# Side-chain changes at an antibody interface with VacJ

The target was VacJ from Endozoicomonas.

Target sequence: MKFVNRCVVNLKPAQPFINWVNTLGTDLPEDWSLEGGAYLLDEQNTEEELKIVIDQNAKAMMENELSAWEEDQTRWPLERSAEQLKTWFQVHVAVAGFDLSNDDLVRADLADLEVM

Starting antibody Fv, numbered sequentially along each chain: VH: EVQLLESGGGLVQPGGSLRLSCAASGFTVSSYFMSWVRQAPGKGLEWVSSIARTDGNTYYADSVKGRFTISRDNSKNTLYLQMNSLRAEDTAVYYCARNGDPDGKGKLVFGVWGQGTTVTVSS VL: QAVLTQPASLSASPGASASLTCTLRSGIIVGRYHIYWYQQKPGSPPQYLLRYKSDTSKQQGSGVPSRFSGSKDASANAGILLISGLQSEDEADYYCMIFHNLRFVFGGGTKLTVL

In silico complex, binder last:
């Protein structure tokens, strides 16, 4: 088991996000509790500093969640701010991360991947 | 015309080393996710390794991790696979592949393939 | 526990249709993945045919005839390559692939024979 020097932010879909996905006319997940991303942020010295970093990355996190369901950005909500993120998602923070794999962590540039 | 030409295959003993080369023409290697895929005689396709575009992150199948190293030389527009600690199960035709559809739409597809180079690991 | 499972062989008549399946291991949900399909003829490298995630997220490979198409059977947790109007040149090995956990994973391949 390895310690990871990152905070983990889990976004769990809230009803406004679920309602928006329902407007897309796509297949819906059987269990919404399995949806939403985990986001690794640099560790911070204080809770207030961590809140600031979360807010600074909120647009990027929200846009990543939206892109998983709709590639056409003209169909996204216009508001994608930190306040919008907190309304559309439950924001859960873990200040410690642990890697249970025996393999090294691997990362990929999102620009190299297919849009989901 | 986009082309990939592999070379450097041959007969090698178990525990030996070999370096494969893939000369690219008609495109810039560093602009694409590039990969090696192998096929053992009479068997299916097995992904071996990939190298990302600009950041150069490398990815390996579990079967080769720690023994193989993918790299590229942008001045020679050439992809390499350094194979160390070779085993009999590494015997295969090794294909160089460019990831991405030739039309630029898909990013992860093996869209362009070389004709392959044969590696035989035998005592 | 193979990640992708394909039948080893399939036969079909000229002019008929063939439906080639690619079944994902339990716990990997087919609906979340692009399924990539490749054709390989003896003595040649593989060639990309198409990818399919959904009817709104799919792509035909360059120069690939429209008689090749992708779909999914969610109840079987499988991707499907449909080849309609079978021709003798369609006799080949067919591989499915997914990108899973930052790894490219191929199925074992299906040998299609056109009788």
């Amino acid at each position: 088991m390895k310690f990871v020097n990152r905070c983990v932010v889990n976004l769990k879909p809230a009803q406004p996000f679920i309602n928006w996905v329902n407007t897309l006319g796509t297949d819906l997940p059987e269990d919404w509790s399995l949806e939403g991303g985990a986001y690794l942020l640099d560790e911070q010295n204080t809770e207030e500093e961590l809140k600031i970093v979360i807010d600074q990355n909120a647009k990027a996190m929200m846009e990543n969640e939206l892109s998983a369901w709709e590639e056409d950005q003209t169909r996204w909500p216009l508001e994608r701010s930190a306040e919008q993120l907190k309304t559309w998602f439950q924001v859960h923070v873990a200040v410690a991360g642990f890697d249970l794999s025996n393999d090294d962590l691997v990362r990929a540039d999102l620009a190299d991947l297919e849009v989901m | 015309e986009v082309q990939l030409l592999e070379s450097g295959g041959g007969l090698v003993q178990p525990g030996g080393s070999l370096r494969l080369s893939c000369a690219a023409s008609g495109f810039t290697v560093s602009s694409y996710f590039m990969s090696w895929v192998r096929q053992a005689p009479g068997k299916g396709l097995e992904w071996v390794s990939s190298i990302a575009r600009t950041d150069g992150n490398t990815y390996y199948a579990d079967s080769v991790k720690g023994r193989f190293t993918i790299s590229r030389d942008n001045s020679k527009n050439t992809l390499y696979l350094q194979m160390n600690s070779l085993r009999a199960e590494d015997t295969a035709v090794y294909y160089c592949a460019r990831n991405g559809d030739p039309d630029g739409k898909g990013k992860l597809v093996f869209g362009v393939w070389g004709q392959g180079t044969t590696v035989t690991v035998s005592s | 526990q193979a990640v992708l499972t394909q039948p080893a062989s399939l036969s079909a008549s000229p002019g008929a249709s063939a439906s080639l399946t690619c079944t994902l291991r339990s716990g990997i949900i087919v609906g979340r993945y692009h399924i990539y399909w490749y054709q390989q003829k003896p003595g040649s490298p593989p060639q990309y045919l198409l990818r399919y995630k959904s009817d709104t997220s799919k792509q035909q490979g360059s120069g690939v005839p429209s008689r090749f198409s992708g779909s999914k059977d969610a109840s079987a947790n499988a991707g499907i390559l449909l080849i309609s109007g079978l021709q003798s040149e369609d006799e080949a090995d067919y591989y499915c692939m997914i990108f899973h956990n930052l790894r490219f994973v191929f199925g074992g391949g299906t040998k299609l024979t056109v009788l």

None of these antibodies was made or assayed, and all structures and binding effects were predictions.

## Contacts around target D112 and L113

The first variant, VH N57S + VH L108V, was predicted to leave binding about the same. L108, in CDR-H3, had rested against target L113 and E114 and made a backbone hydrogen bond to E114, whereas the shorter valine only grazed target V115. In CDR-H2, serine gave up the marginal contact of N57 with target R107. New packing elsewhere, including VH T54 against target D112, may have offset these losses. The starting design was retained.

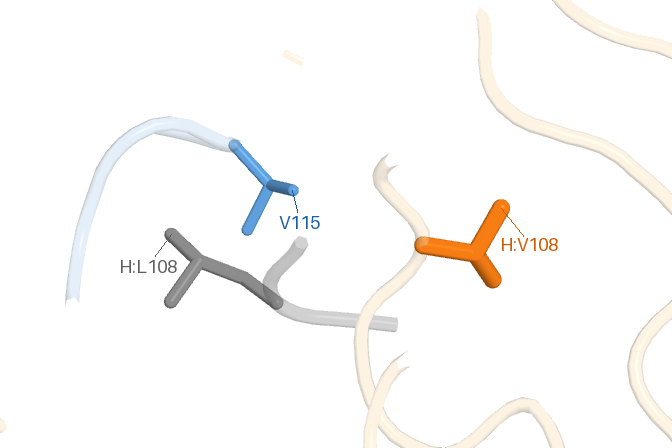
VH L108V near target V115, with the old binder laid onto the new pose, the old side chain in gray, the new one in orange and the target in blue. Each close-up shows one of several predicted models, with close polar atoms joined by dashes; only those that persist from model to model count as bonds in the text.

VH R53W + VL F99E brought a large predicted loss. R53, in CDR-H2, had formed a salt bridge with target D112 and a hydrogen bond to the backbone of target A111, while F99, in CDR-L3, had lain against target L113. The variant could not be placed reliably on the target, so its contacts were unknown. Setting a carboxylate beside a hydrophobic leucine was one plausible cost. Neither change was kept.

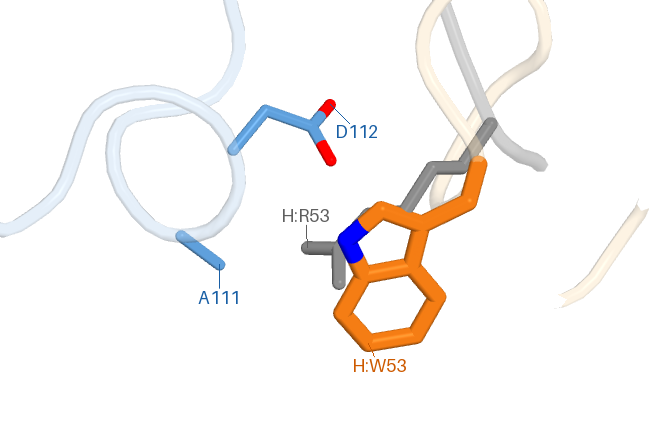
VH R53W with target A111 and D112.

## The light-chain edge and the grip on target A111 to E114

VL G31A + VL R32K, both in CDR-L1, was predicted to boost binding. Glycine had made no stable contact, but the methyl group of alanine reached target W69. Lysine preserved arginine's salt bridge to target E35 and also settled against target A68 and W69. Nearby, VL K53 gained a salt bridge to target E71. Added nonpolar contact with no sacrifice of the E35 charge pair probably helped, although the two changes were not separated. This became the best design so far.

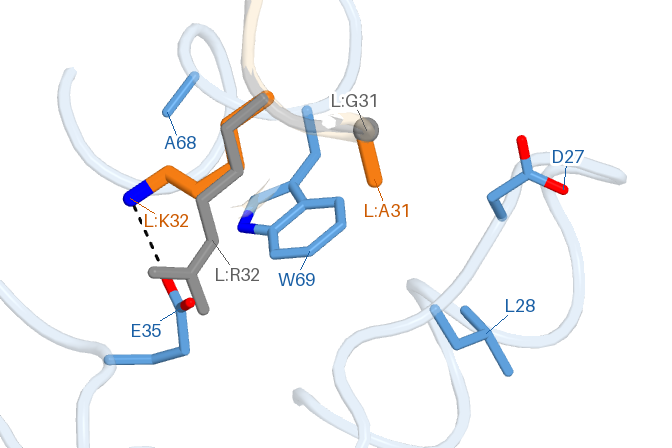
VL G31A + VL R32K with target D27, L28, E35, A68 and W69, the old binder laid onto the new pose.

With VH D55H + VH Y59E + VH K107H, the modelled interaction became much weaker. K107, in CDR-H3, had paired with target E114 and hydrogen-bonded to the backbone of target A111. In CDR-H2, Y59 had covered target V106 and A108, and D55 had sat near the like charge of target D112. No dependable pose emerged. Any relief of that repulsion may have been outweighed by losing a positive charge and adding a negative one near an acidic segment.

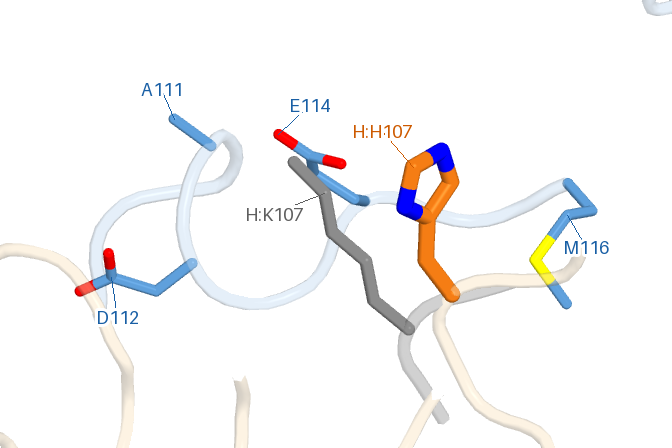
VH K107H with target A111, D112, E114 and M116.

VH K107Y + VL K32F + VL S57R was predicted to diminish binding sharply. Aromatic rings replaced the lysines that had paired with target E114 and E35, and a long arginine replaced the CDR-L2 serine that had hydrogen-bonded to target E71. The new arrangement was too uncertain to interpret, but neutral rings could not have reproduced those salt bridges.

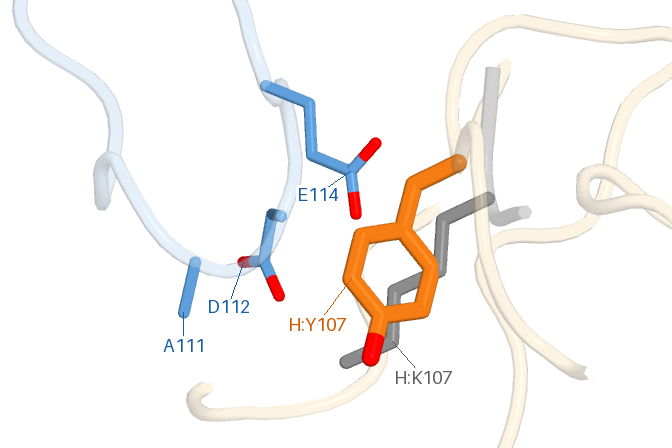
VH K107Y with target A111, D112 and E114.

VH Y59F + VL S57R + VL F99N also gave a large predicted loss. The changes removed the hydroxyl of the tyrosine beside target V106 and A108, replaced the serine bonded to target E71, and exchanged the ring on target L113 for a small polar amide. Poorer hydrophobic cover for L113 was a possible cause, though no reliable structure supported it.

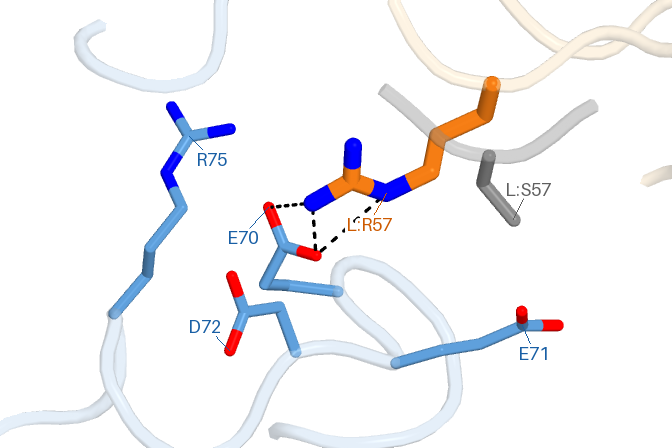
VL S57R with target E70, E71, D72 and R75.

VH Y59M + VH K107F was predicted to weaken binding greatly. Flexible methionine replaced the ring on target V106 and A108, and phenylalanine lacked the ammonium group suited to target E114 and the A111 backbone. Again the pose was unresolved. The recurring losses suggested a need for lysine at VH 107, although it had not been changed alone. The best design so far still carried only VL G31A + VL R32K.

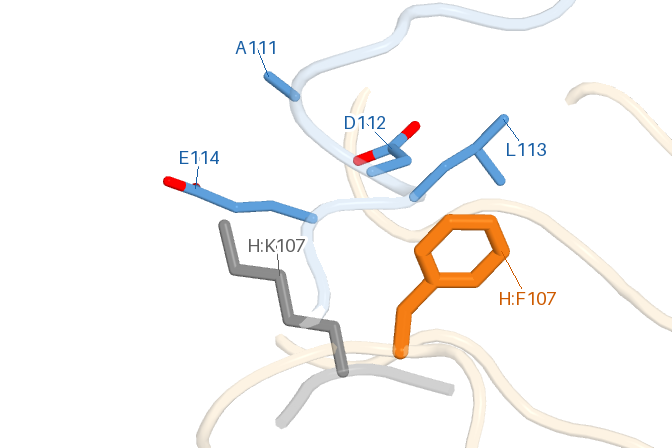
VH K107F with target A111, D112, L113 and E114, the variant laid onto the earlier design's pose.

## Target E71 and the acidic patch facing CDR-H2

VH V29F + VL S57N produced a predicted gain. Asparagine maintained serine's hydrogen bond to target E71, and VH 29, in CDR-H1, made no lasting target contact as either residue. The pose shifted, bringing VH F33 onto target V115 and M116, while VH R53 traded its salt bridge with target D112 for packing against V115. These contacts did not clearly explain the gain. Both changes were carried forward.

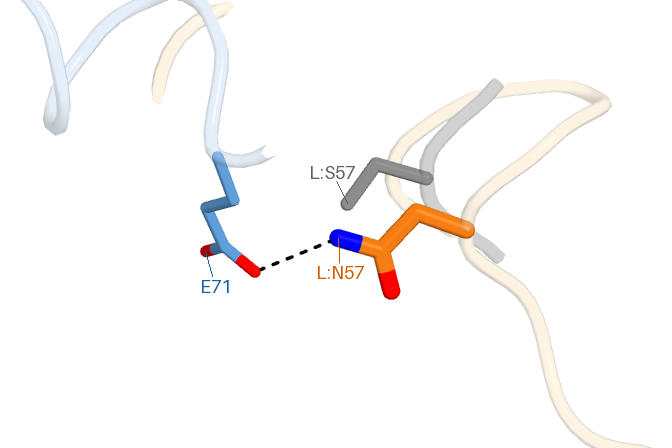
VL S57N with target E71.

For VH D55S + VL H100Q, the modelled interaction was far weaker. Serine removed a negative charge near target D109 and D112 without forming a stable contact, and VL 100, in CDR-L3, had none before or after. The antibody moved, restoring the salt bridge between VH R53 and target D112 but losing heavy-chain packing on target V115 and M116. Less repulsion would ordinarily help, so the contacts left the size of this loss unexplained. The variant was discarded.

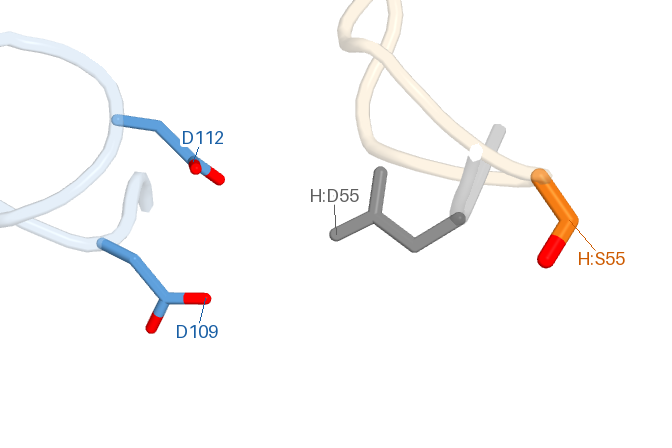
VH D55S with target D109 and D112.

VH R53D + VH D55S was predicted to diminish binding. Aspartate lost the contact that arginine had made with target V115, and VH F33 left target V115 and M116. Both VH S55 and VH Y59 now hydrogen-bonded to target D112, but apparently this was not enough to compensate. The best design so far was unchanged.

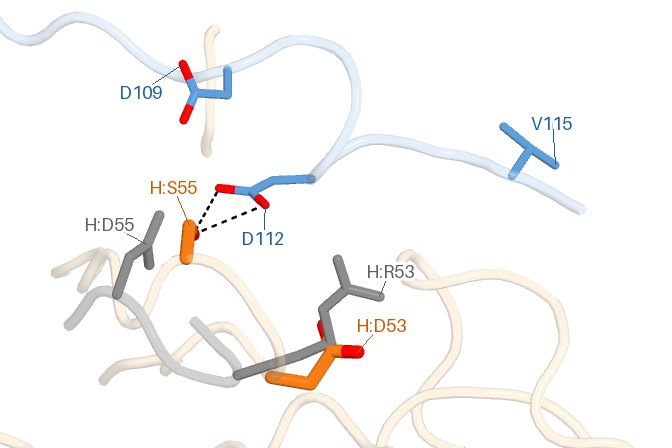
VH R53D + VH D55S with target D109, D112 and V115.

VH R53D + VH D55S + VL Y33E was predicted to strengthen binding over the best design so far. VH 53 again lost its contact with target V115, and S55 only brushed target D109 and D112, where aspartate had placed a like charge. VH Y59 gained packing and a hydrogen bond with D112, and VH K107 bonded to the backbone of target A111.

Only VL Y33E distinguished this variant from the preceding one, so it accounted for the reversal in this background. Neither tyrosine nor glutamate at that CDR-L1 position steadily touched the target, which suggested an indirect effect, perhaps on loop shape. All three changes were carried forward.

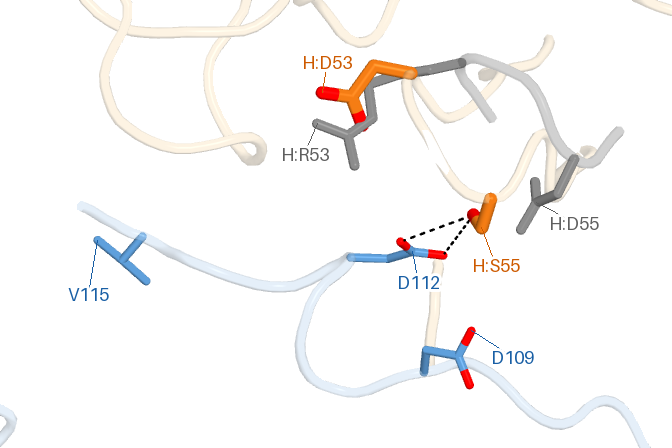
VH R53D + VH D55S in this variant, with target D109, D112 and V115.

## Packing at target L113 and polar contacts from E35 to E71

VH L108I + VL K32R led to a large predicted loss. Isoleucine, which branches nearer the backbone, did not keep leucine's contacts with target L113 and E114. Arginine retained the salt bridge to target E35 and contact with W69 but no longer reached A68. The pose shifted, and VH K107 lost its hydrogen bonds to the target backbone at A111 and E114, suggesting that CDR-H3 had been unseated.

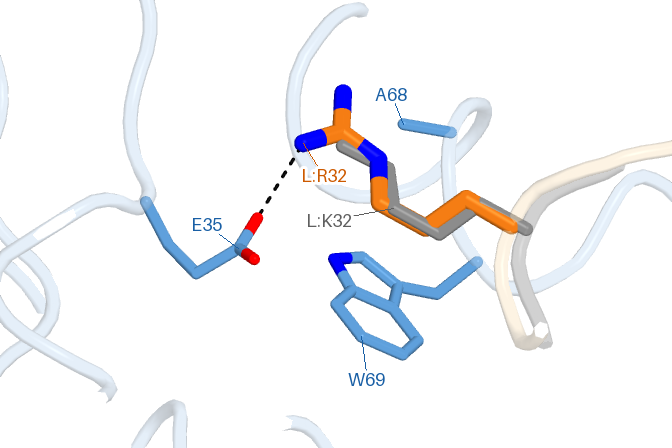
VL K32R with target E35, A68 and W69.

VL I29R + VL K53T was predicted to weaken binding. In CDR-L1, arginine kept isoleucine's contact with target P29 and turned its packing on target E35 into a salt bridge. In CDR-L2, however, K53 had bonded to the backbone of target A68 and W69 and paired with target E71, and the short threonine did none of this. The new charge pair seemingly could not replace that network.

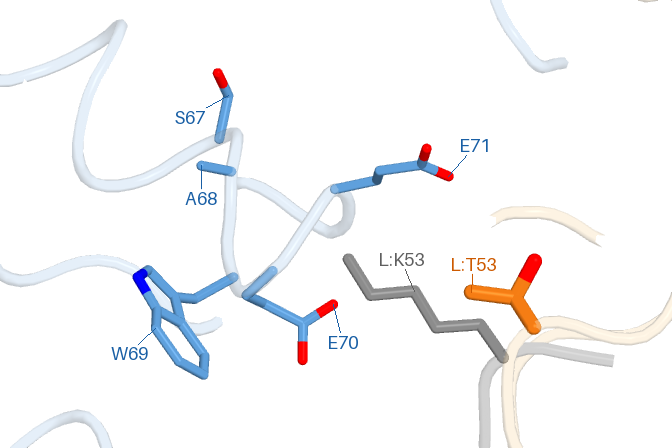
VL K53T with target S67, A68, W69, E70 and E71.

VH L108V + VL H34Y made the modelled interaction much weaker. In CDR-L1, tyrosine kept histidine's hydrogen bond to target E71 but leaned on that residue instead of target V115. Valine lost contact with target L113 and E114, and the adjacent VH K107 again lost its bonds to the target backbone. Because VH L108V had been tolerated in the first variant, any cost probably depended on the surrounding sequence, and VL H34Y may have contributed.

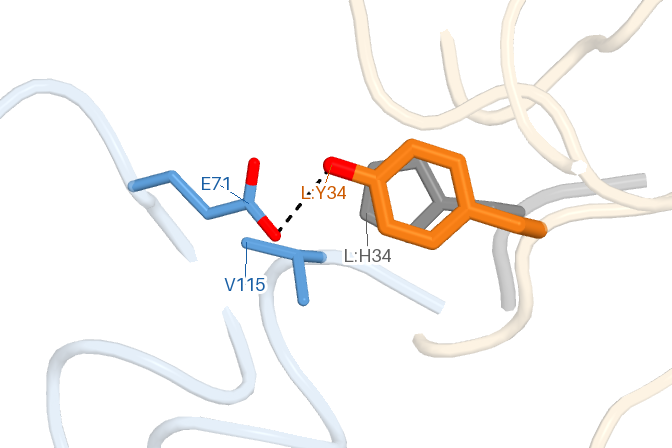
VL H34Y with target E71 and V115.

VH Y59K + VH K107I was predicted to diminish binding severely. Y59 had covered target A108 and D112 and hydrogen-bonded to D112, whereas lysine only skimmed target D103. Isoleucine at VH 107 met target L113 but lacked lysine's polar links to target A111 and E114. The pose shifted, and VH N57 lost its hydrogen bonds to target D109 and D112. New contacts around target D104 and V106 appeared to be a poor substitute.

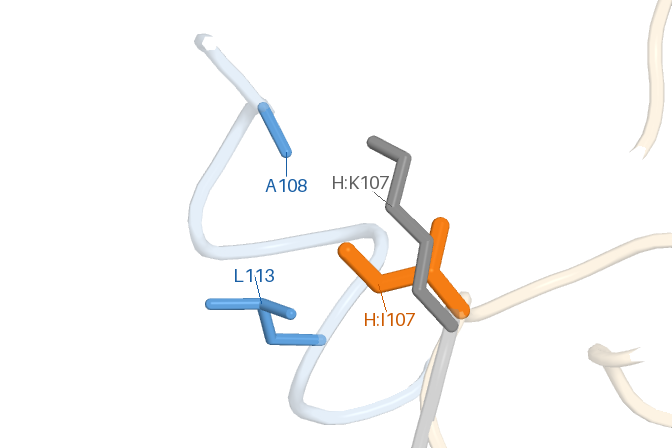
VH K107I with target A108 and L113, the old binder laid onto the new pose.

VH L108M + VL L102F resulted in a predicted loss. Methionine stayed against target L113 but gave up leucine's contact with E114. In CDR-L3, phenylalanine still touched target A108 and L113 while exchanging V106 for L110, and VL K53 lost its bond to the backbone of target W69. Both replacements were hydrophobic, so the loss may have reflected shape. Like the other variants in this section, it was not retained.

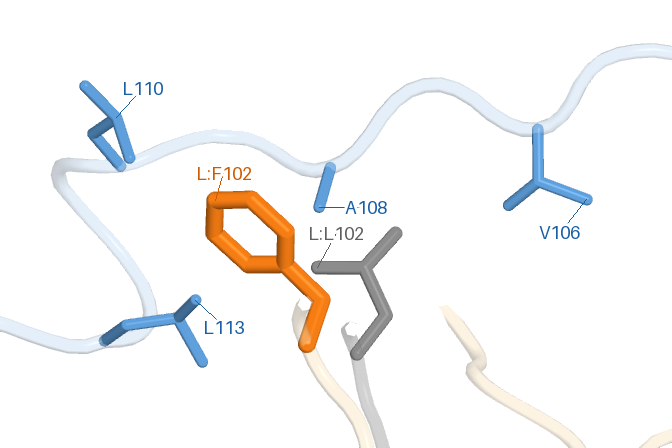
VL L102F with target V106, A108, L110 and L113.

## The interface as a whole

The best design overall combined VH V29F + VH R53D + VH D55S with VL G31A + VL R32K + VL Y33E + VL S57N. It showed a large predicted gain over the starting antibody, and its interface was modelled with moderate confidence.

Final sequence: VH: EVQLLESGGGLVQPGGSLRLSCAASGFTFSSYFMSWVRQAPGKGLEWVSSIADTSGNTYYADSVKGRFTISRDNSKNTLYLQMNSLRAEDTAVYYCARNGDPDGKGKLVFGVWGQGTTVTVSS VL: QAVLTQPASLSASPGASASLTCTLRSGIIVAKEHIYWYQQKPGSPPQYLLRYKSDTNKQQGSGVPSRFSGSKDASANAGILLISGLQSEDEADYYCMIFHNLRFVFGGGTKLTVL

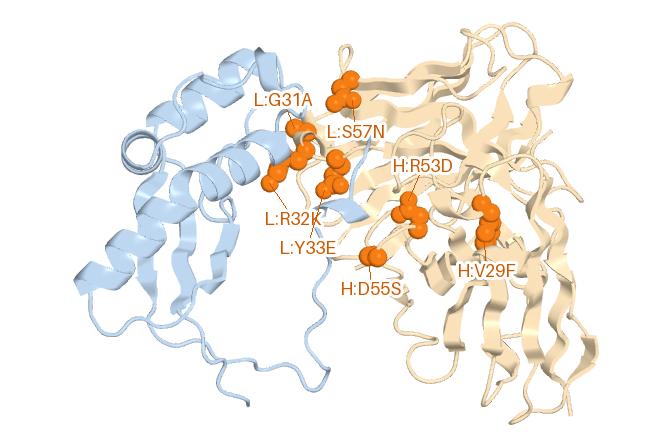
The whole final complex, with the target in pale blue, the binder in pale orange and side chains that differ from the start as orange spheres.

The predictions favored a binder that met the target's acidic C-terminal segment with both polar and hydrophobic groups. Lysine at VH 107 supplied a positive charge for target E114 and bonds to the target backbone, while VH N57 and VH Y59 offered neutral hydrogen-bonding groups to the patch at target D109 and D112. Leucines at VH 108 and VL 102, together with the ring of VL F99, surrounded target L113.

On the light-chain side, the predictions favored lysines at VL 32 and VL 53, which paired with target E35 and E71 respectively and also engaged A68 and W69. VL H34 and VL N57 added hydrogen bonds to target E71. Residues without direct contacts mattered too, since VH R53D + VH D55S was favored only alongside VL Y33E.

The predictions argued against aromatic or aliphatic replacements for VH K107, polar residues at VL 99, a short side chain at VL 53 and, in the final background, even close relatives of leucine at VH 108. Each of these was tried together with other changes, so the individual preferences remained inferences.